The target was a calcineurin-like phosphoesterase domain-containing protein from Methanomicrobiales.

Target sequence: MTDVLLLADLHGNYGKLDAFLSYDYDAVIIAGDITNFGPLEPVDSVLSNFEVPCFAIPGNCDPREIIDVLERSDAVCLHDSWIALGKITLAGLGGSNKTPFDTPFELTEEEIDDKLTRIVNHMDKNVYNVLICHAPPYEALDLVGDNHVGSQSIRKHMPQFDLICCGHIHEARGITEVDGVTIVNPGPASEGNGALIHFGTEPKDIHIDLITV

Starting nanobody, numbered sequentially along the chain: DVQLVESGGGLVQPGGSLRLSCAASGFTLRFNAMGWFRQAPGKEREFIGAILLFAGETYYAVSEKGRFTISRDNSKNTLYLQMNSLRPEDTAVYYCAAGELEPGGTFYERVAYWGQGTLVTVSS

Here is the predicted structure of the unmutated complex.
């Protein structure tokens, strides 16, 4: 059984993070927006403070240079890649589909589709196949006002996974299920929001607790 | 620096049991997995199994199913290999190994550190 802390949308506000240290987990996943348009200098120390393995992707508000910072850190950068961990395969894609705000790390739908196709074709399929993305799939945890703003390309690849961990849309904190795929947005970690994901010992035994510190 | 020291090897009769230990020191957050390999005389080194240090999950080569058990001492970062129902073909030098978590691969493809090995001889 594996327990994972999921955080997203830190936006350079790290003041609540120490409160998560009181929970029990084996690893941390950071689903993007570690910074707010920078600065990058604190990133390594912020992520190493959890004192467990940390798997991270950038969000749209992270400068593209964050990839170099993550790759030099003790964190594992999952952007545009995957890793097999026992019964769990984690795939990752950072950034977001286009927004009206021209943020530092946005991708076209074609770029998202190309990268996810390559990842899915090359990753080791496992008991639990998990996608870590910053942007939500289209029509899952992606409502802003009356508009769905999620990625069509992420939605297209959704059936390849058992769990999708995302962020980006702060007001869309929650858990939903679409055609047997679980999608979770832990809410903004800047406000003390997170999620604990419990992977069981049997296929498809995933339980998620939304937490607030 | 990461250092791995195996112990517990020796002579054992067929059908017997043996427990190997590997003491690890000097690890970092990137030091995420430990495992066991063996090398029989005249053969290539073969993977036995590994444990993910952060999750405690074990992974075994298909060929070793059911006879060998990997465990760790949570307080001392010591890895164990319990070997049961030993056969003469299990005679080999047994190596402790450690690796870092790297995208796009598995533990046994990315071994970063090797112990010196401990000899297990299974003979009547």
């Amino acid at each position: 059984m594996t327990d994972v802390l999921l955080l997203a949308d830190l936006h350079g506000n790290y003041g609540k993070l120490d409160a998560f240290l009181s929970y029990d987990y084996d690893a941390v996943i950071i689903a993007g927006d570690i910074t707010n348009f920078g600065p990058l200098e604190p990133v390594d120390s912020v992520l190493s403070n959890f004192e467990v393995p940390c798997f991270a992707i950038p969000g749209n508000c992270d400068p593209r240079e964050i990839i170099d910072v993550l790759e030099r850190s003790d964190a594992v950068c999952l952007h545009d890649s995957w890793i097999a961990l026992g019964k769990i395969t984690l795939a990752g894609l950072g950034g977001s589909n286009k927004t009206p705000f021209d943020t530092p790390f946005e991708l076209t739908e074609e770029e998202i589709d190309d990268k996810l196709t390559r990842i899915v074709n090359h990753m080791d399929k496992n008991v639990y196949n998990v996608l870590i993305c910053h942007a939500p799939p289209y029509e899952a945890l992606d409502l802003v006002g009356d508009n769905h703003v999620g990625s069509q390309s992420i939605r297209k690849h959704m059936p390849q996974f058992d769990l999708i961990c995302c962020g980006h849309i702060h007001e869309a904190r929650g858990i939903t299920e679409v055609d047997g795929v679980t999608i979770v947005n832990p809410g903004p970690a800047s406000e003390g929001n997170g999620a604990l994901i419990h992977f069981g010992t049997e296929p498809k035994d995933i339980h998620i607790d939304l937490i607030t510190v | 620096d990461v250092q791995l020291v195996e112990s517990g090897g020796g002579l054992v009769q067929p059908g017997g049991s043996l427990r190997l230990s590997c003491a690890a020191s000097g690890f970092t957050l990137r030091f995420n997995a430990m495992g066991w390999f063996r090398q029989a005389p005249g053969k290539e080194r073969e993977f036995i199994g590994a444990i993910l240090l952060f999750a405690g999950e074990t992974y075994y080569a298909v060929s070793e199913k059911g006879r060998f058990t990997i465990s760790r001492d949570n307080s001392k970062n010591t890895l164990y290999l319990q070997m049961n129902s030993l056969r003469p073909e299990d005679t080999a030098v047994y190596y402790c190994a450690a690796g870092e978590l790297e995208p796009g691969g598995t533990f046994y493809e990315r071994v970063a550190y090797w112990g010196q090995g401990t000899l297990v001889t299974v003979s009547s």

All structures and binding outcomes described here were computed predictions, not laboratory measurements.

## Mutant 1

Four replacements were made in the binder's CDR3: glutamate 102 to leucine, glycine 104 to asparagine, glycine 105 to leucine and arginine 110 to aspartate. Gly104 had shared a backbone hydrogen bond with target Trp82, Glu102 and Gly105 had brushed the same strand, and Arg110 had no steady partner.

The predicted classification was affinity-reducing, so the starting design remained the parent. No reliable pose emerged, and no single replacement could be blamed.

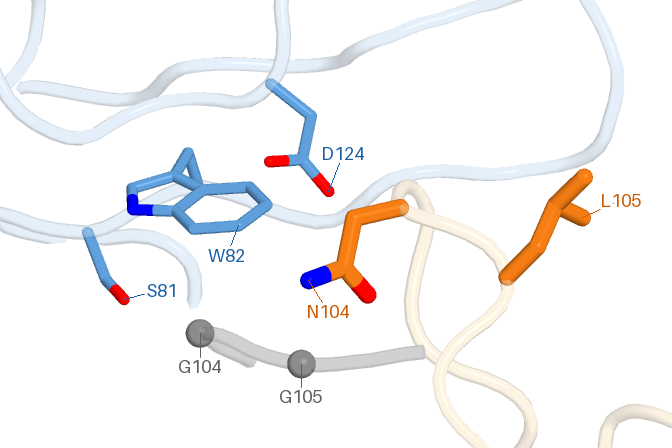
Glycine 104 to asparagine and glycine 105 to leucine on the parent's pose, with old residues gray, new ones orange, and target Ser81, Trp82 and Asp124 blue. The close-ups each come from a single predicted structure, whose polar contacts are dashed; the text goes by what most predictions agree on, which may be fewer bonds.

## Mutant 2

The replacement was phenylalanine 54 to lysine, in CDR2. The ring had rested against target Asp26, Ala27, Pro53 and Leu85.

By prediction, this made a looser binder than the parent, and it was dropped. Its placement was uncertain, but a flexible, charged chain probably suited this largely nonpolar patch poorly.

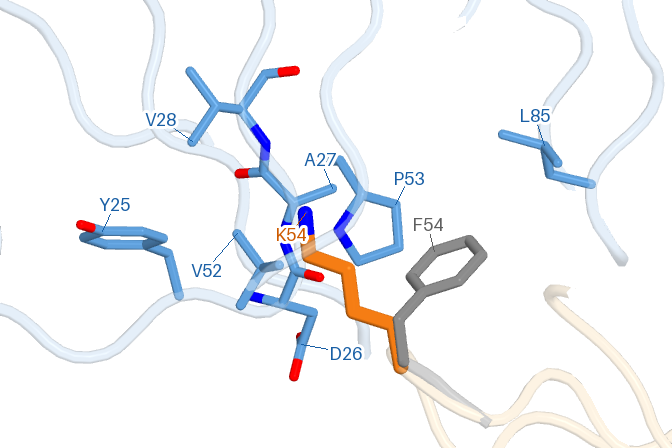
Phenylalanine 54 to lysine on the parent's pose, with target Asp26, Ala27, Pro53 and Leu85.

## Mutant 3

Threonine 58 to proline in CDR2 accompanied threonine 106 to arginine in CDR3. Thr58 had made no lasting contact, and Thr106 had grazed target Asp124.

What the pair produced was tighter predicted binding, and this mutant became the parent. Arg106 formed a salt bridge with Asp124, binder Glu57 gained one with target Lys87, and binder Phe54 reached target Phe55. Arginine's length and charge offered a plausible explanation, although Pro58, without a steady contact, may have helped by stiffening the backbone.

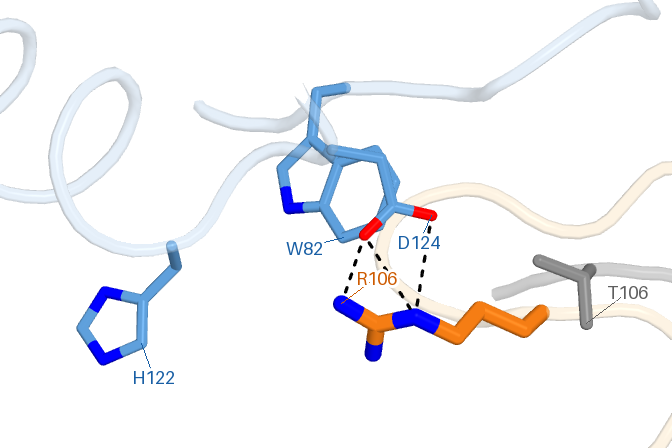
Threonine 106 to arginine, with target Trp82, His122 and Asp124.

## Mutant 4

This mutant combined phenylalanine 54 to leucine with glutamate 102 to glutamine. Phe54 had lain against target Asp26, Pro53, Phe55 and Leu85, while Glu102 had just reached target Ile83.

Its computed classification was affinity-reducing, and the parent stayed. Without a dependable pose, the two effects could not be separated.

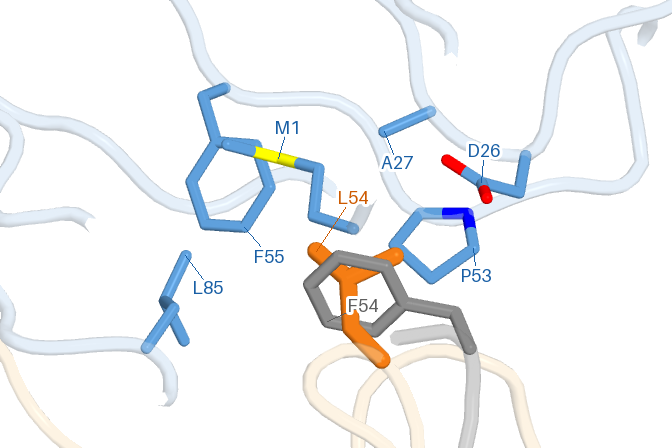
Phenylalanine 54 to leucine, with target Asp26, Pro53, Phe55 and Leu85.

## Mutant 5

Phenylalanine 54 to leucine was next made alone, at the same patch around target Pro53 and Phe55.

It likely made the binder looser than the parent, according to the prediction, and was discarded. The pose was unresolved, but hydrophobicity alone seemed insufficient: leucine lacked the broad, flat face of a ring.

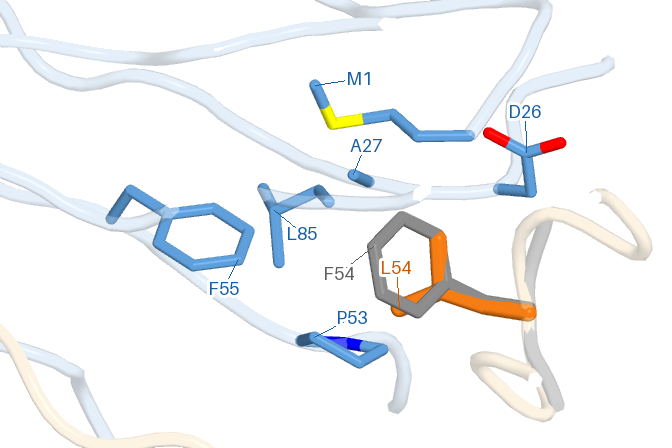
Phenylalanine 54 to leucine, near target Ala27, Pro53 and Phe55.

## Mutant 6

The replacements spanned all three CDRs: leucine 29 to arginine, leucine 52 to histidine, proline 103 to phenylalanine and arginine 106 to tyrosine. Leu29 had touched target Ser48, Glu51, Val52 and Asp74, and Leu52 target Leu85. Pro103 had met target Val76 and Leu78, and Arg106 had paired with target Asp124.

What they produced was much weaker predicted binding, and none was kept. No convincing complex was found. Two nonpolar contacts had turned polar, a rigid proline was gone and the salt bridge was impossible, any of which could have mattered.

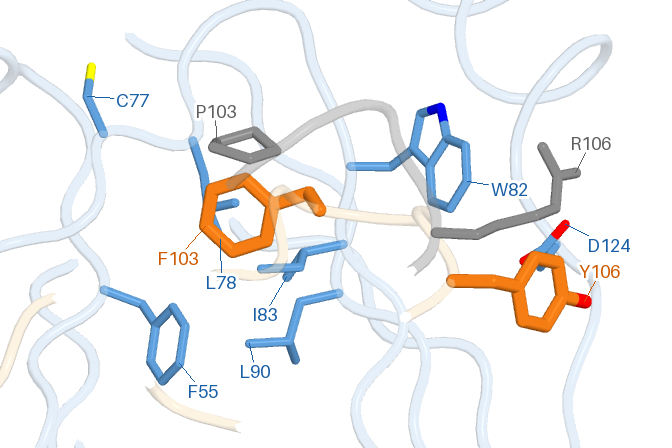
Proline 103 to phenylalanine and arginine 106 to tyrosine on the parent's pose, with target Leu78, Trp82 and Asp124.

## Mutant 7

Arginine 30 to tyrosine in CDR1 came with leucine 101 to tryptophan in CDR3. Arg30 had leaned on target Asp74, and Leu101 on target Phe55, Val76 and Ile83.

The predicted classification was strongly affinity-reducing, and both were dropped. The binder could not be placed reliably. Lost positive charge near Asp74 and crowding by tryptophan were both possible causes.

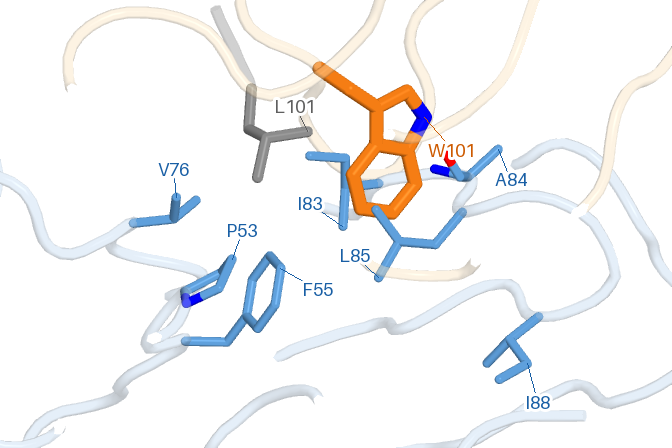
Leucine 101 to tryptophan on the parent's pose, with target Phe55, Val76 and Ile83.

## Mutant 8

The replacement was glycine 104 to methionine. The glycine's backbone had hydrogen-bonded to target Ser81 and to the backbone of target Trp82.

This was predicted to make a far looser binder than the parent, which was retained. No clear pose resulted; perhaps a long nonpolar chain fitted badly beside these hydrogen bonds.

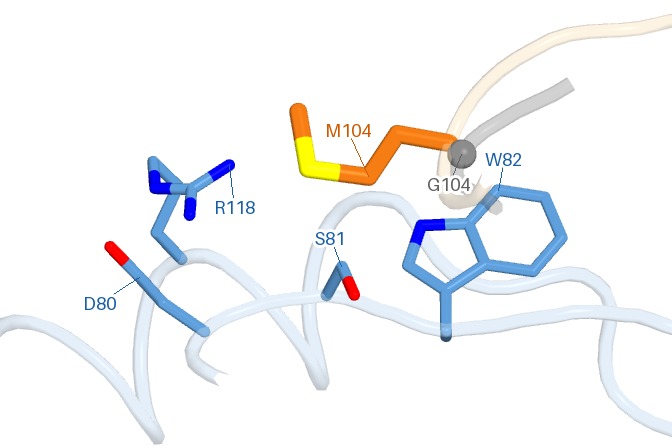
Glycine 104 to methionine, with target Asp80, Ser81 and Trp82.

## Mutant 9

Alanine 55 to lysine altered a CDR2 residue that had lightly touched target Met1 and Thr2.

What it produced was much weaker modelled binding, so alanine stayed. The geometry was uncertain, but lysine may have been too long, or repelled by nearby target Lys87.

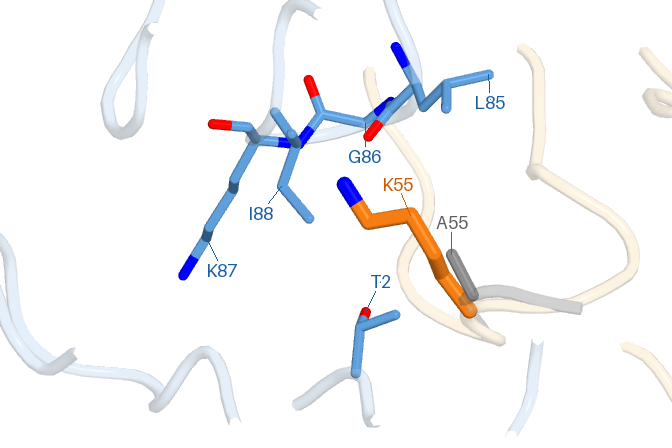
Alanine 55 to lysine on the parent's pose, with target Thr2, Leu85 and Lys87.

## Mutant 10

Glutamate 57 to tyrosine changed the CDR2 residue that had formed a salt bridge with target Lys87.

The computed classification was affinity-reducing, and the mutant was set aside. It gave no trustworthy pose, though a bulky neutral ring presumably complemented lysine less well than a carboxylate.

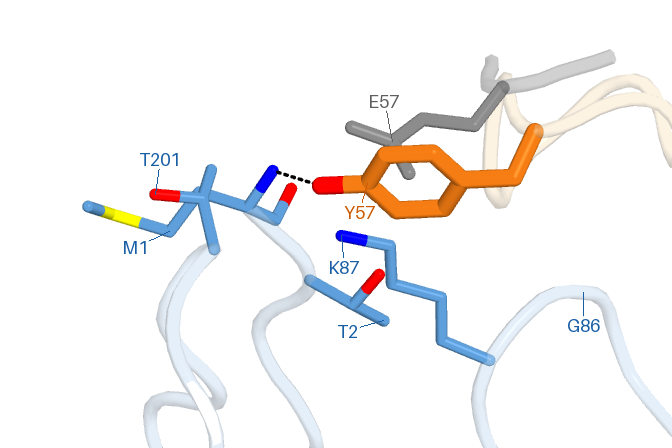
Glutamate 57 to tyrosine, with target Met1, Lys87 and Thr201.

## Mutant 11

Leucine 101 to tyrosine was tried where the leucine had nestled among target Phe55, Val76 and Ile83.

The binder was expected to be far looser than the parent, so leucine stayed. Its position was ill defined. Together with the tryptophan mutant, this suggested little room for large aromatics here.

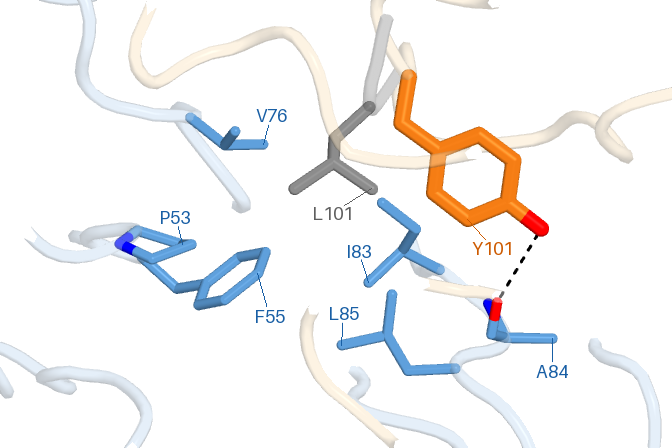
Leucine 101 to tyrosine, with target Phe55, Val76 and Ile83.

## Mutant 12

Arginine 30 to glutamine was paired with phenylalanine 54 to tyrosine. Arg30 had contacted target Asp74, and Phe54 target Asp26, Pro53, Phe55 and Leu85.

What this produced was much weaker predicted binding, and neither was retained. With no credible pose, the cost could have come from the lost charge, a buried hydroxyl or both.

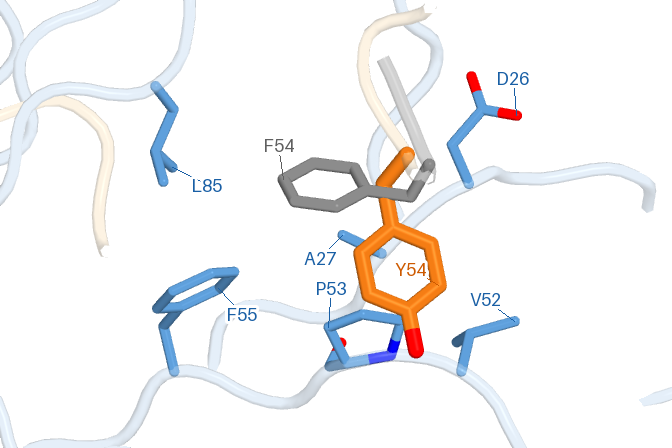
Phenylalanine 54 to tyrosine on the parent's pose, with target Asp26, Pro53, Phe55 and Leu85.

## Mutant 13

Glycine 104 to asparagine was made alone, at the backbone hydrogen bonds to target Ser81 and Trp82.

The predicted classification was affinity-enhancing, and the mutant became the parent. Asn104 kept the backbone pairing with Trp82, added further hydrogen bonds to it and rested against Ser81. These gains apparently outweighed packing lost at target Leu78, Ile83 and Leu85. Unlike methionine, the short amide could bond with the strand, a benefit probably masked by the other replacements in mutant 1.

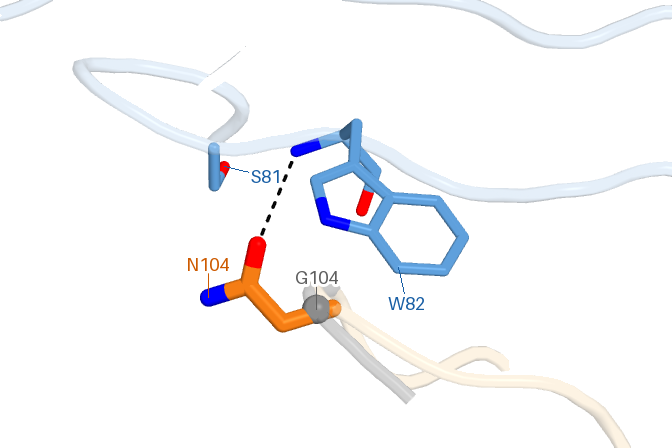
Glycine 104 to asparagine, with target Ser81 and Trp82.

## Mutant 14

Phenylalanine 31 to arginine in CDR1 accompanied proline 103 to threonine in CDR3. Phe31 had lacked a steady partner, while Pro103 had sat against target Val76.

The pair was predicted to make the binder far looser than the parent and was dropped. No firm pose emerged. Losing proline may have relaxed the loop beside binder Asn104, but that effect was not isolated.

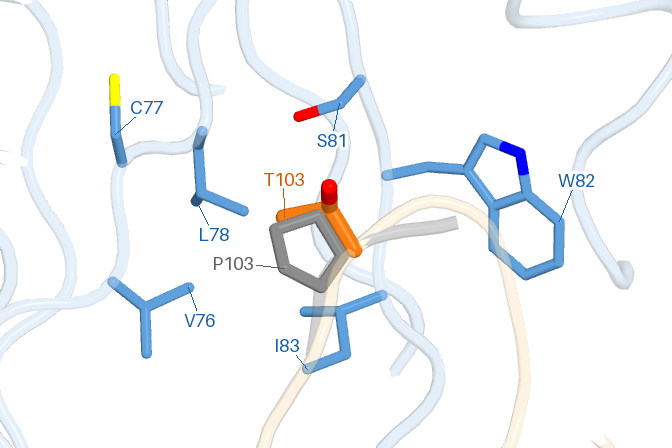
Proline 103 to threonine, with target Val76, Leu78 and Trp82.

## Mutant 15

The replacement was arginine 30 to threonine. Arg30 had hydrogen-bonded to the target backbone at Ser73 and Ala75 and lain against Asp74 between them.

What it produced was much weaker computed binding, leaving the parent unchanged. The pose was doubtful, but threonine probably lacked the reach and charge to engage that loop's carbonyls.

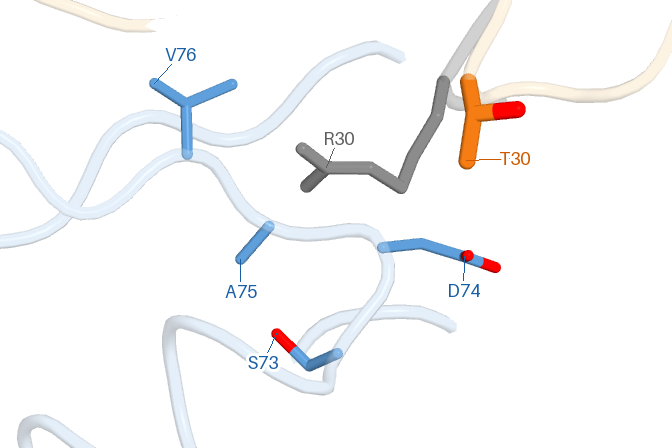
Arginine 30 to threonine, with target Ser73, Asp74 and Ala75.

## Mutant 16

This mutant combined arginine 30 to lysine, phenylalanine 31 to arginine, leucine 52 to valine and glutamate 57 to aspartate. Arg30 had held the target's Ser73 to Ala75 loop, and Leu52 had touched target Leu85. Neither Phe31 nor, by now, Glu57 had a steady contact.

The predicted classification was affinity-enhancing, and all four entered the parent. Arg31 took over the loop, hydrogen-bonding to the backbone of target Ser73 and Asp74. Lys30 bonded to the backbone of target Ser48 and Phe50 and touched target Glu51.

Binder Val52 kept the Leu85 contact, Asp57 skimmed target Met1 and Thr201, and binder Leu53 reached target Phe55, while binder Leu29 lost some packing. Gripping two stretches of backbone with two basic residues may have helped, though no replacement could be credited alone.

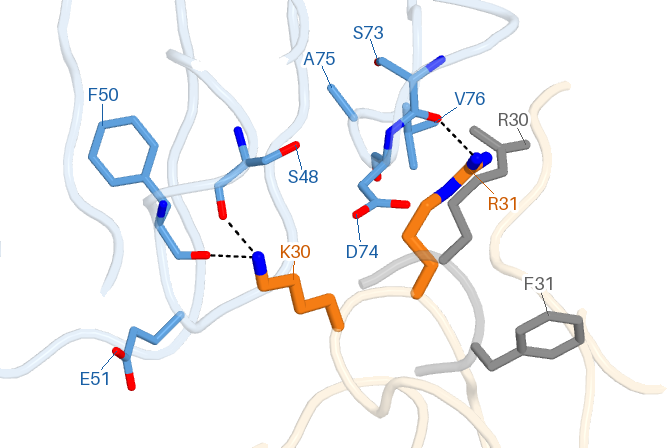
Arginine 30 to lysine and phenylalanine 31 to arginine, the old binder overlaid on the new pose, with target Ser48, Phe50, Ser73 and Asp74.

## Mutant 17

CDR2 received phenylalanine 54 to arginine and glycine 56 to tyrosine. In this parent, Phe54 had only grazed target Glu51, and Gly56 had no stable contact.

The modelled binder was looser than the parent and was discarded. Tyr56 lay against target Thr2, Leu85 and Gly86 and hydrogen-bonded to the backbone of target Lys87, while Arg54 found no steady partner. These contacts did not explain the decline.

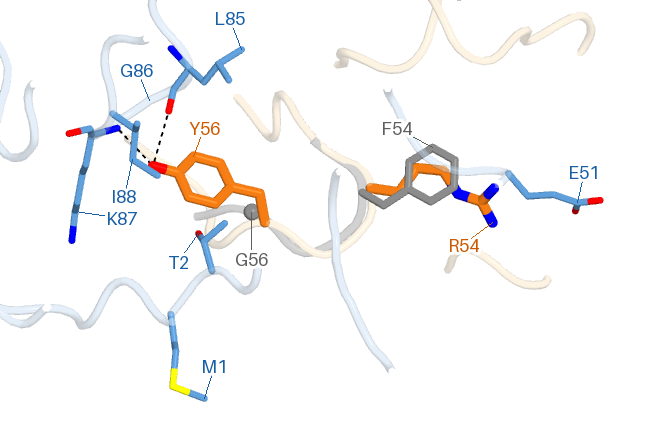
Phenylalanine 54 to arginine and glycine 56 to tyrosine, with target Thr2, Glu51, Leu85 and Lys87.

## Mutant 18

Glycine 105 to isoleucine changed a CDR3 residue that had brushed target Trp82, Ile83 and Ala84.

What it produced was tighter predicted binding, and it was kept. Ile105 made no lasting contact, but the pose shifted. Binder Phe54 settled against target Asp26, Ala27 and Phe55, while binder Leu53, Tyr59 and Leu101 lost contact with target Phe55, Gly86 and Pro53, respectively. The benefit was probably indirect, perhaps from a branched residue restricting the loop.

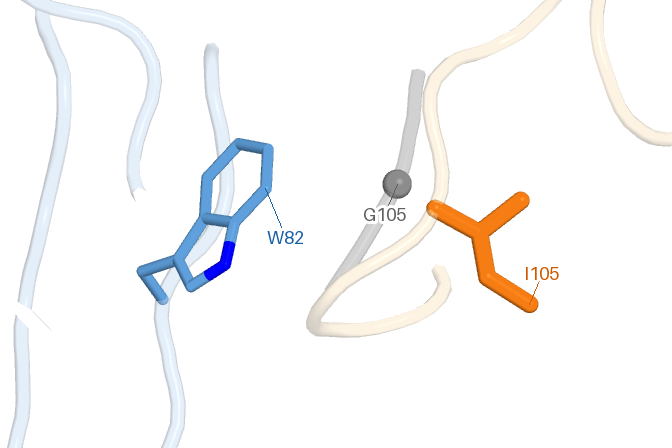
Glycine 105 to isoleucine, with target Trp82.

## The resulting design

Mutant 18 was the best overall, with far better predicted binding than the start, although confidence in its interface was only moderate. It carried Lys30, Arg31, Val52, Asp57, Pro58, Asn104, Ile105 and Arg106.

Final sequence: DVQLVESGGGLVQPGGSLRLSCAASGFTLKRNAMGWFRQAPGKEREFIGAIVLFAGDPYYAVSEKGRFTISRDNSKNTLYLQMNSLRPEDTAVYYCAAGELEPNIRFYERVAYWGQGTLVTVSS

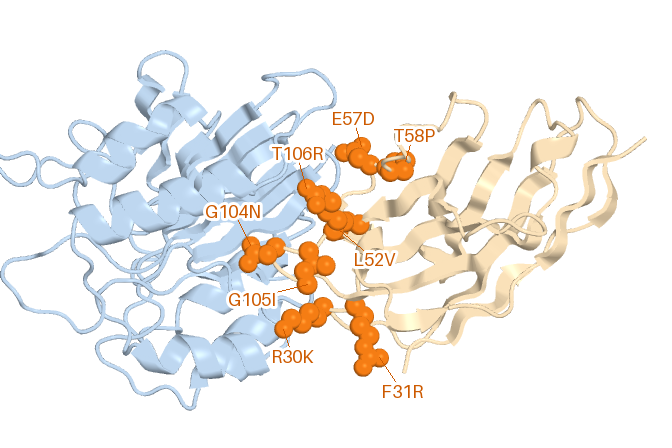
The final complex, with the target pale blue, the binder pale orange and side chains that differ from the start as orange spheres.

## What the predictions favored

The predictions favored a nonpolar center: phenylalanine at binder position 54 over target Pro53, Phe55 and Leu85, leucine at 101 against target Phe55, and proline at 103 on target Val76. Aliphatic residues at 29 and 52 added packing.

Around it, they favored asparagine at 104 bonding to target Trp82, arginine at 106 pairing with target Asp124, and an acidic residue at 57 near target Lys87. Basic residues at 30 and 31 and isoleucine at 105 also featured in improved designs, though none held a steady contact in the final pose.

They disfavored lysine or leucine at 54, lysine at 55, tyrosine at 57, threonine at 30, large aromatics at 101 and methionine at 104.